Reading the interface of a minibinder for a mosquito trafficking protein

The target is trafficking protein particle complex subunit 2-like protein from the Culex pipiens complex: MCACVSIIGKDNSPLYIATANVDKEIELQYQVHASLDVIEEKCASSQKQNADGRELYLGLLNSTEIYKIYGYVTNTKVKFVIVIDSSNTSFRENEVRSMFRNLHSLYTDAVCNPFYIPGEPLTSKAFDSNVRNIITTN

The starting design is a minibinder of 93 residues: GALRLIRRAKLSPNILMKVLEQALGKEPERLVIELELKSEKDTRKVIKFVDFFLRAGSYKDYDYKISKEVVRGKRIRIEVTATLKPEAIAALN

The site on the target combines a helix bearing Ile26, Glu27, Gln29, Tyr30 and His33, a loop containing Ser13 and Pro14, and the strand residues Ile8 and Ile17. The starting binder meets it with Phe49, Phe52, Phe53, Arg55 and Ala56 from its helix, Met17 and Glu21 from its second strand, and Pro13 from a loop. All structures and binding effects described here are computed, and none has been checked by experiment. Every swap is made in the binder, on the best design so far.

The first variant carries Ala23Arg, and the predicted result is impaired binding. Ala23, on the second strand, has no steady contact with the target, and with arginine there the binder cannot be placed reliably. The contacts offer no explanation, and the starting design stays.

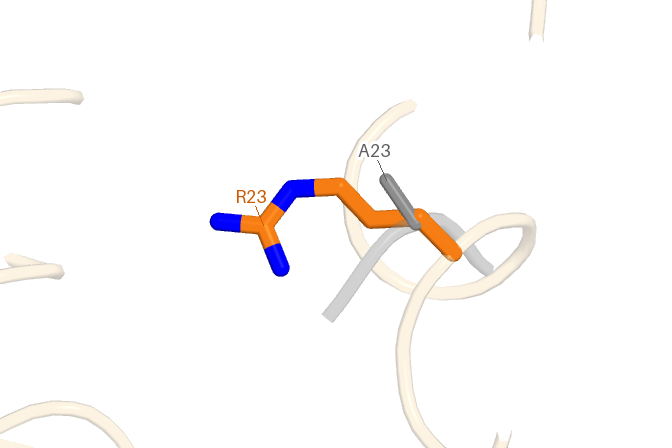
Ala23Arg, with no target residue near enough to draw; close-ups show the old side chain in gray, the new one in orange and target residues in blue. Only one of the repeated predictions is pictured each time, with dashes for its possible hydrogen bonds; the description keeps to bonds found in a majority of the models.

If Pro13His and Phe52Leu are made together, binding is likely to be poorer. Pro13 rests on target Tyr30, while Phe52 reaches target Ile8, Pro14, Ile17, Gln29 and His33. The variant has no dependable binding position. Leucine may cover too little of that broad patch, but histidine also removes proline's restraint on the loop, so either swap could be responsible.

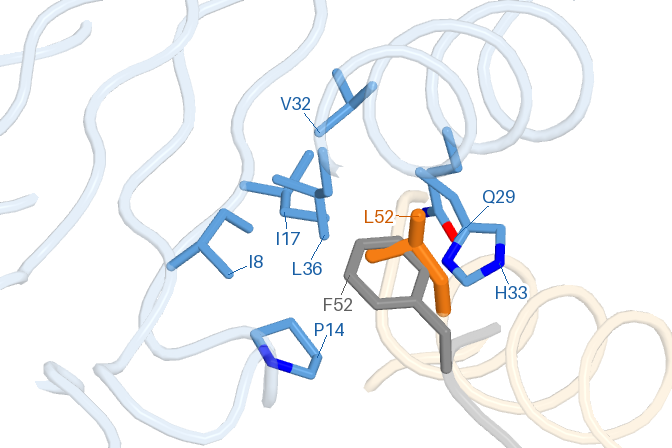
Phe52Leu, overlaid on the earlier pose, among target Ile8, Pro14, Ile17, Gln29 and His33.

Against the best design so far, Glu21Lys with Tyr59Phe likely loses on binding. Glu21 lies against target Ile26, and loop residue Tyr59 makes no lasting contact. One swap reverses a charge and the other removes a hydroxyl. With the new pose uncertain, their effects cannot be separated.

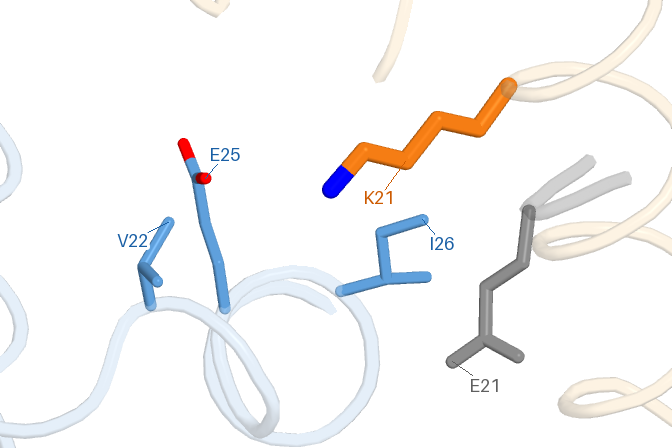
Glu21Lys near target Val22, Glu25 and Ile26.

Under Arg55Thr, interaction with the target is predicted to be disfavored. Arg55 extends from the binder's helix to target Ser13 and Pro14, and the threonine variant yields no trustworthy pose. Arginine's long, flexible stem can lie along a surface, a job for which short, branched threonine is plausibly ill suited.

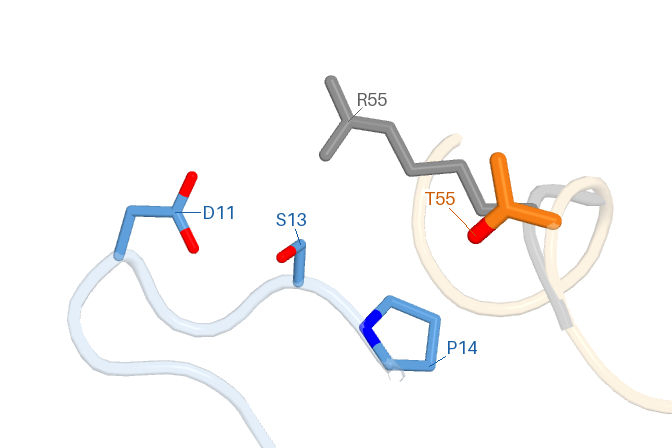
Arg55Thr beside target Asp11, Ser13 and Pro14.

Carrying Glu21Asp and Phe53Pro, the design is probably a weaker binder. Both original residues touch target Ile26, and Phe53 also meets target Gln29, but the variant's placement is unresolved. Proline lacks the backbone NH that a helix needs for hydrogen bonding, making it a natural suspect, although shortening residue 21 may matter too.

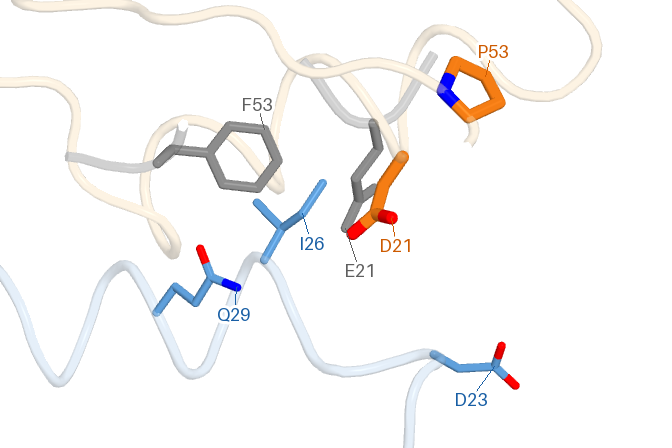
Glu21Asp and Phe53Pro, overlaid on the earlier pose, near target Asp23, Ile26 and Gln29.

The next variant pairs Phe53Asn with Lys60Tyr, and binding is expected to suffer. Lys60 sits in a loop without steady target contact, and again no reliable pose emerges. Small, polar asparagine would be a poor substitute for a ring against target Ile26. Both swaps at position 53 hint that the ring is useful, but neither is tested alone.

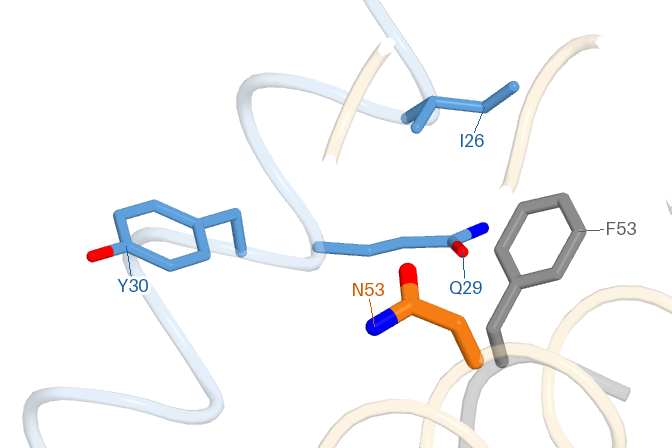
Phe53Asn facing target Ile26, Gln29 and Tyr30.

With Val46Ala and Ser58Ala, binding is likely to be far better. Neither helix position 46 nor loop position 58 contacts the target steadily, before or after. Elsewhere, binder Leu24 replaces Glu21 against target Ile26, a more natural hydrophobic pairing. The swaps may act indirectly by changing how the binder's helix settles, though the contacts hardly explain so large a gain. Both are carried forward.

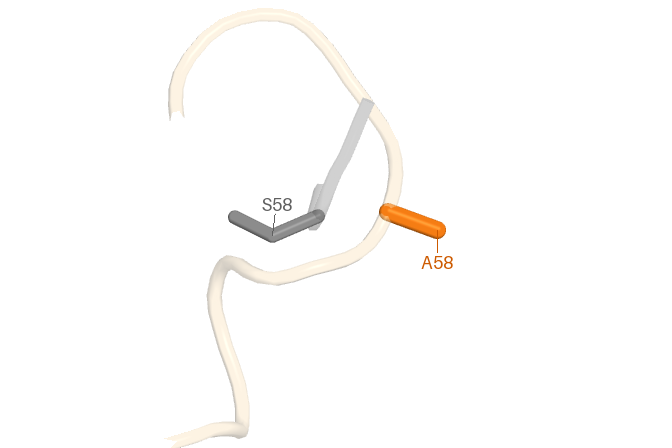
Ser58Ala, with no target residue close enough to appear.

Set against this new best design, Leu24Val with Ala56Leu likely loses by a wide margin. Leu24 covers target Ile26 and Ala56 sits on target Pro14, whereas the variant cannot be positioned with confidence. Valine shortens one contact residue and leucine enlarges the other, so lost reach, crowding or both could be at work.

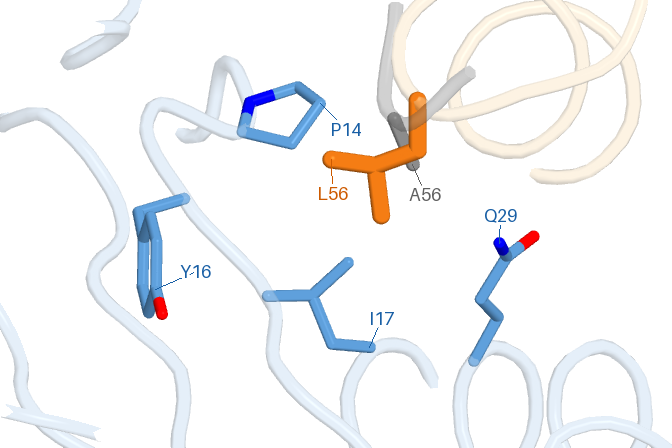
Ala56Leu near target Pro14, Tyr16, Ile17 and Gln29.

Under Leu16Ser, the modeled interaction is favored. This second-strand position has no steady target contact with either side chain, yet the pose shifts. On the binder's first strand, Arg7 now meets target Ile26, and Ala9 meets target Ile26 and Glu27. Binder Pro13 and Met17 leave target Tyr30, and binder Leu24 leaves target Ile26. Removing the leucine perhaps lets the sheet settle differently. Ser16 is kept.

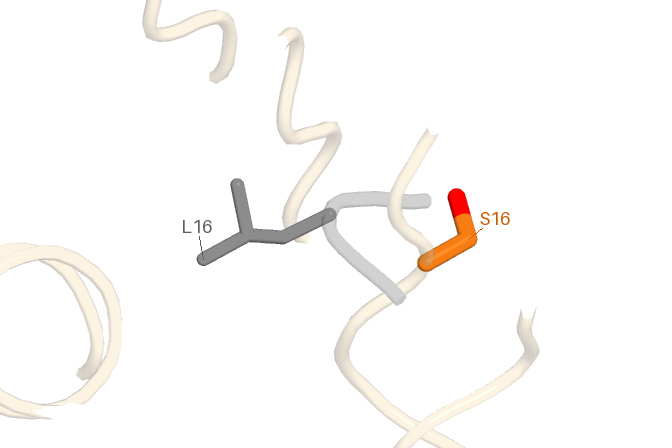
Leu16Ser, with no target residue within drawing range.

Carrying Phe49Tyr and Arg55Tyr, the design is probably a much weaker binder. In the best design so far, Phe49 lies across target Ile26, Gln29, Tyr30 and His33, and Arg55 touches target Pro14. The variant has no credible pose. A hydroxyl at 49 may be costly to bury, or a rigid ring at 55 may fit the target's loop badly.

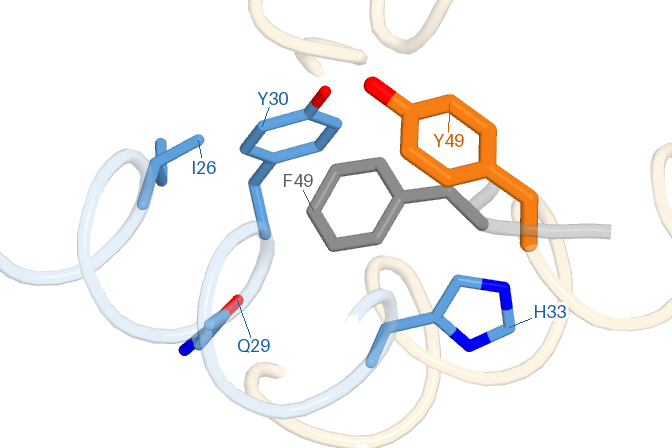
Phe49Tyr against target Ile26, Gln29, Tyr30 and His33.

The binder is next changed by Phe49Val and Ala56Arg, and a large impairment is predicted. No firm pose remains to inspect. Valine would cover much less of the target's helix than Phe49 does, while arginine puts bulk and charge where Ala56 lies against target Pro14. Both enlargements of position 56 accompany large losses, though each comes with a second swap.

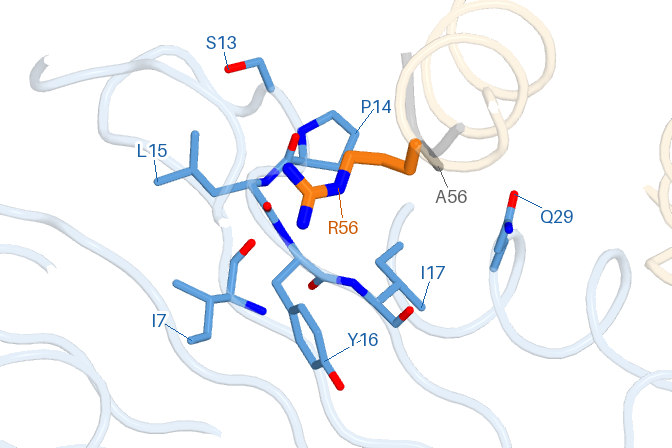
Ala56Arg, overlaid on the earlier pose, near target Ser13, Pro14, Tyr16, Ile17 and Gln29.

If Arg7Ser and Leu11Tyr are made, binding is likely to be much poorer. Ser7 loses arginine's contact with target Ile26, and residue 11 moves from target Tyr30 to Ile26. As the pose shifts, binder Ala9, Ile15 and Met17 lose contacts too. Binder Phe53 gains target Glu25 and Gln29, and binder Ala56 gains target Ile17, but these apparently cannot make up for the loosened sheet.

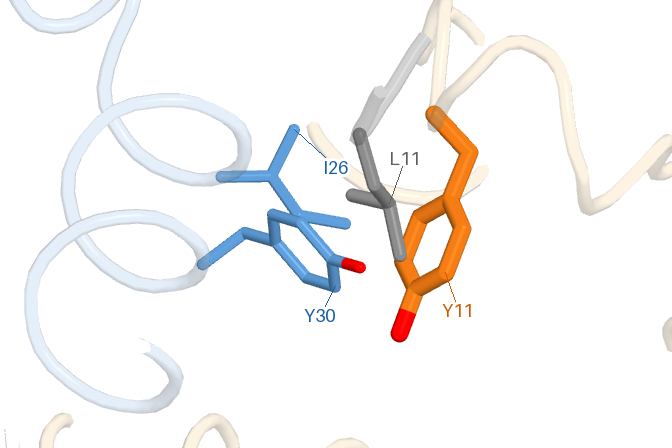
Leu11Tyr beside target Ile26 and Tyr30.

Against the best design so far, Arg7Ala with Val19Ala likely loses heavily. Arg7 rests on target Ile26 and Val19 only grazes it, and neither alanine holds a contact. The pose shifts, taking binder Ala9 off target Ile26 and Glu27 and binder Leu11 off target Tyr30, while binder Phe53 picks up target Gln29. A long side chain at 7 may help seat the first strand, although Val19Ala could contribute to the loss.

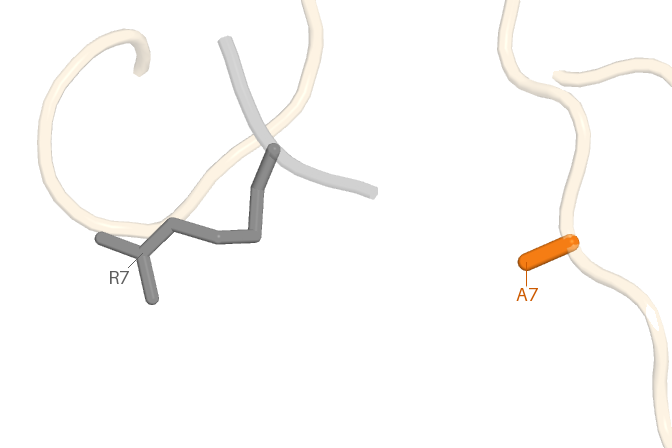
Arg7Ala, with the old binder overlaid on the new pose and no target residue near enough to show.

With Ser67Glu and Arg72Lys, the interaction is expected to be essentially unaffected. Both positions lie on the fourth strand and have no steady target contact before or after, which fits a neutral result. The swaps are not carried forward.

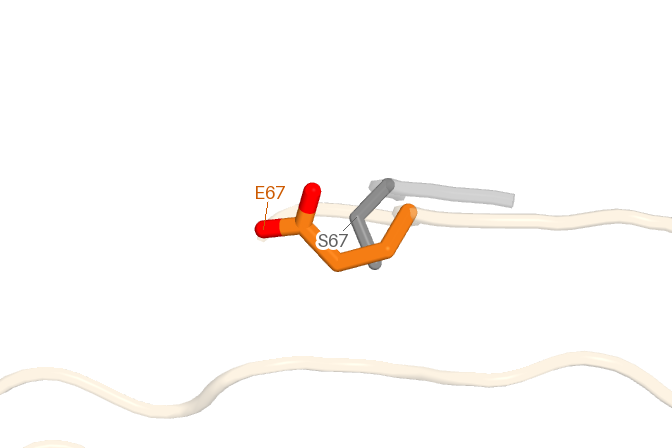
Ser67Glu, with no target residue in drawing range.

Carrying Phe49Ile alone, the design is probably a far weaker binder. Phenylalanine spans target Ile26, Gln29, Tyr30 and His33, but isoleucine keeps only Tyr30. Binder Ile15 also loses target Tyr30, and binder Phe52 loses target Gln29, despite some new contacts from binder Phe53 and Arg55. Isoleucine is strongly hydrophobic too, so the difference points to shape: a broad, flat ring seems to fit this helix face better than a branched chain.

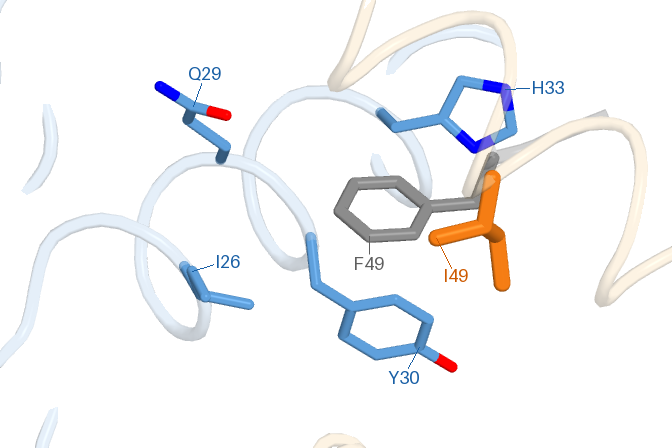
Phe49Ile against target Ile26, Gln29, Tyr30 and His33.

Another variant introduces Leu35Phe and Ala82Val, and the prediction is enhanced binding. These positions, on the third and fifth strands, make no steady target contact in either form. Elsewhere, binder Leu11 gains a backbone hydrogen bond to target Gln31, and binder Ala56 now touches target Gln29. The larger side chains may adjust the binder's own packing, though neither can be credited separately. Both join the best design so far.

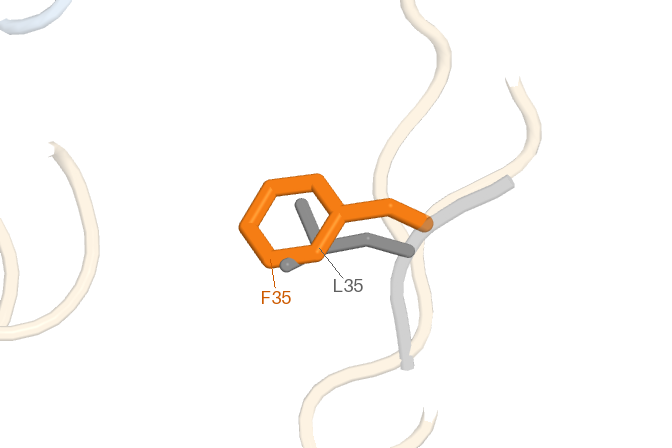
Leu35Phe, with no target residue close enough to draw.

If Ala9Val and Arg55Met are made, binding is likely to be comparable. Val9 keeps target Ile26 but loses Glu27, while Met55 keeps target Pro14 and adds Ser13. Binder Leu11's hydrogen bond and binder Met17's contact with target Ile26 disappear. Gains and losses may cancel. Set beside threonine and tyrosine, methionine suggests that a long, flexible chain matters more than charge at 55. Neither swap is retained.

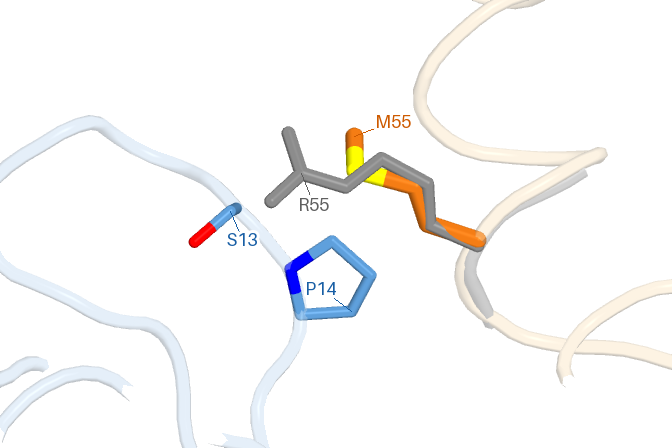
Arg55Met beside target Ser13 and Pro14.

Against the best design so far, Phe52Val likely loses by a large margin. Phe52 bridges target Ile8, Pro14, Ile17, Gln29 and His33, whereas valine reaches only His33. Binder Ala56 also loses target Gln29. This single swap suggests that the ring is needed to fill the space between the target's helix, loop and strands, in keeping with the earlier leucine variant.

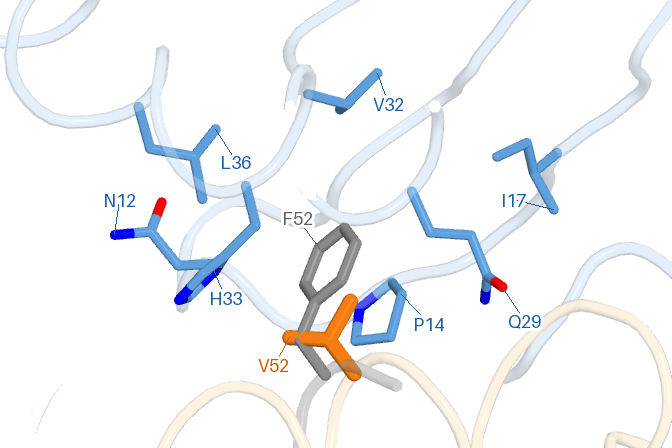
Phe52Val among target Asn12, Pro14, Ile17, Gln29, Val32, His33 and Leu36.

Under Arg7Leu with Leu20Ile, the interaction is predicted to be disfavored. Leu7 still touches target Ile26, and second-strand position 20 has no steady contact either way, but binder Met17 loses its hold on target Ile26. Simply touching that residue from position 7 may not be enough, or the isoleucine may disturb the second strand. The pair is dropped.

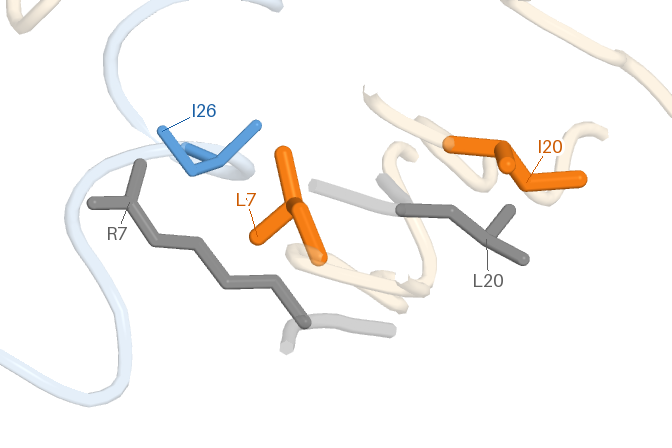
Arg7Leu and Leu20Ile, with target Ile26.

The best design overall carries Leu16Ser, Leu35Phe, Val46Ala, Ser58Ala and Ala82Val. It has a confidently modeled interface and is predicted to bind far better than the start. Its sequence is: GALRLIRRAKLSPNISMKVLEQALGKEPERLVIEFELKSEKDTRKAIKFVDFFLRAGAYKDYDYKISKEVVRGKRIRIEVTVTLKPEAIAALN

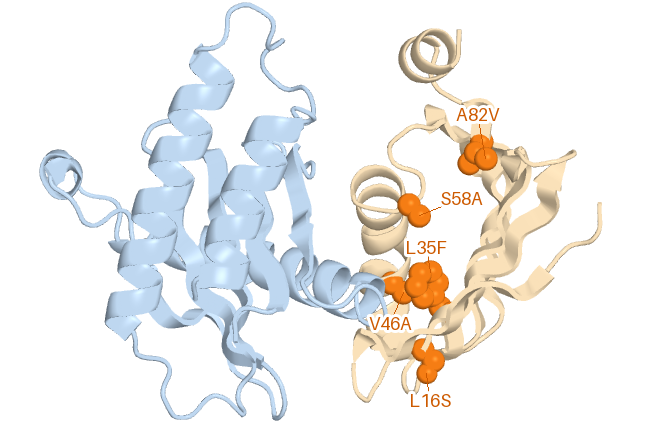
The final complex, with the target in pale blue, the binder in pale orange and side chains that differ from the start as orange spheres.

For this target, the predictions favor two phenylalanines on the binder's helix: Phe49 across target Ile26, Gln29, Tyr30 and His33, and Phe52 reaching target Ile8, Pro14, Ile17, Gln29 and His33. Replacing either alone with a smaller, branched side chain brings a large predicted loss. Near target Pro14, they favor a long, flexible residue at binder position 55, arginine or possibly methionine, and, more tentatively, a small one at 56.

Target Ile26 is the other focus, covered by binder Arg7, Ala9, Leu11, Met17 and Phe53, with Leu11 also touching target Tyr30 and making its backbone hydrogen bond to target Gln31. On evidence from paired swaps, the predictions favor keeping arginine at 7 and a ring at 53, and avoiding proline or asparagine at 53 and tyrosine at 11, 49 or 55. None of the retained swaps contacts the target steadily, so the modeled route to better binding is to preserve these contact residues and adjust the scaffold that positions them.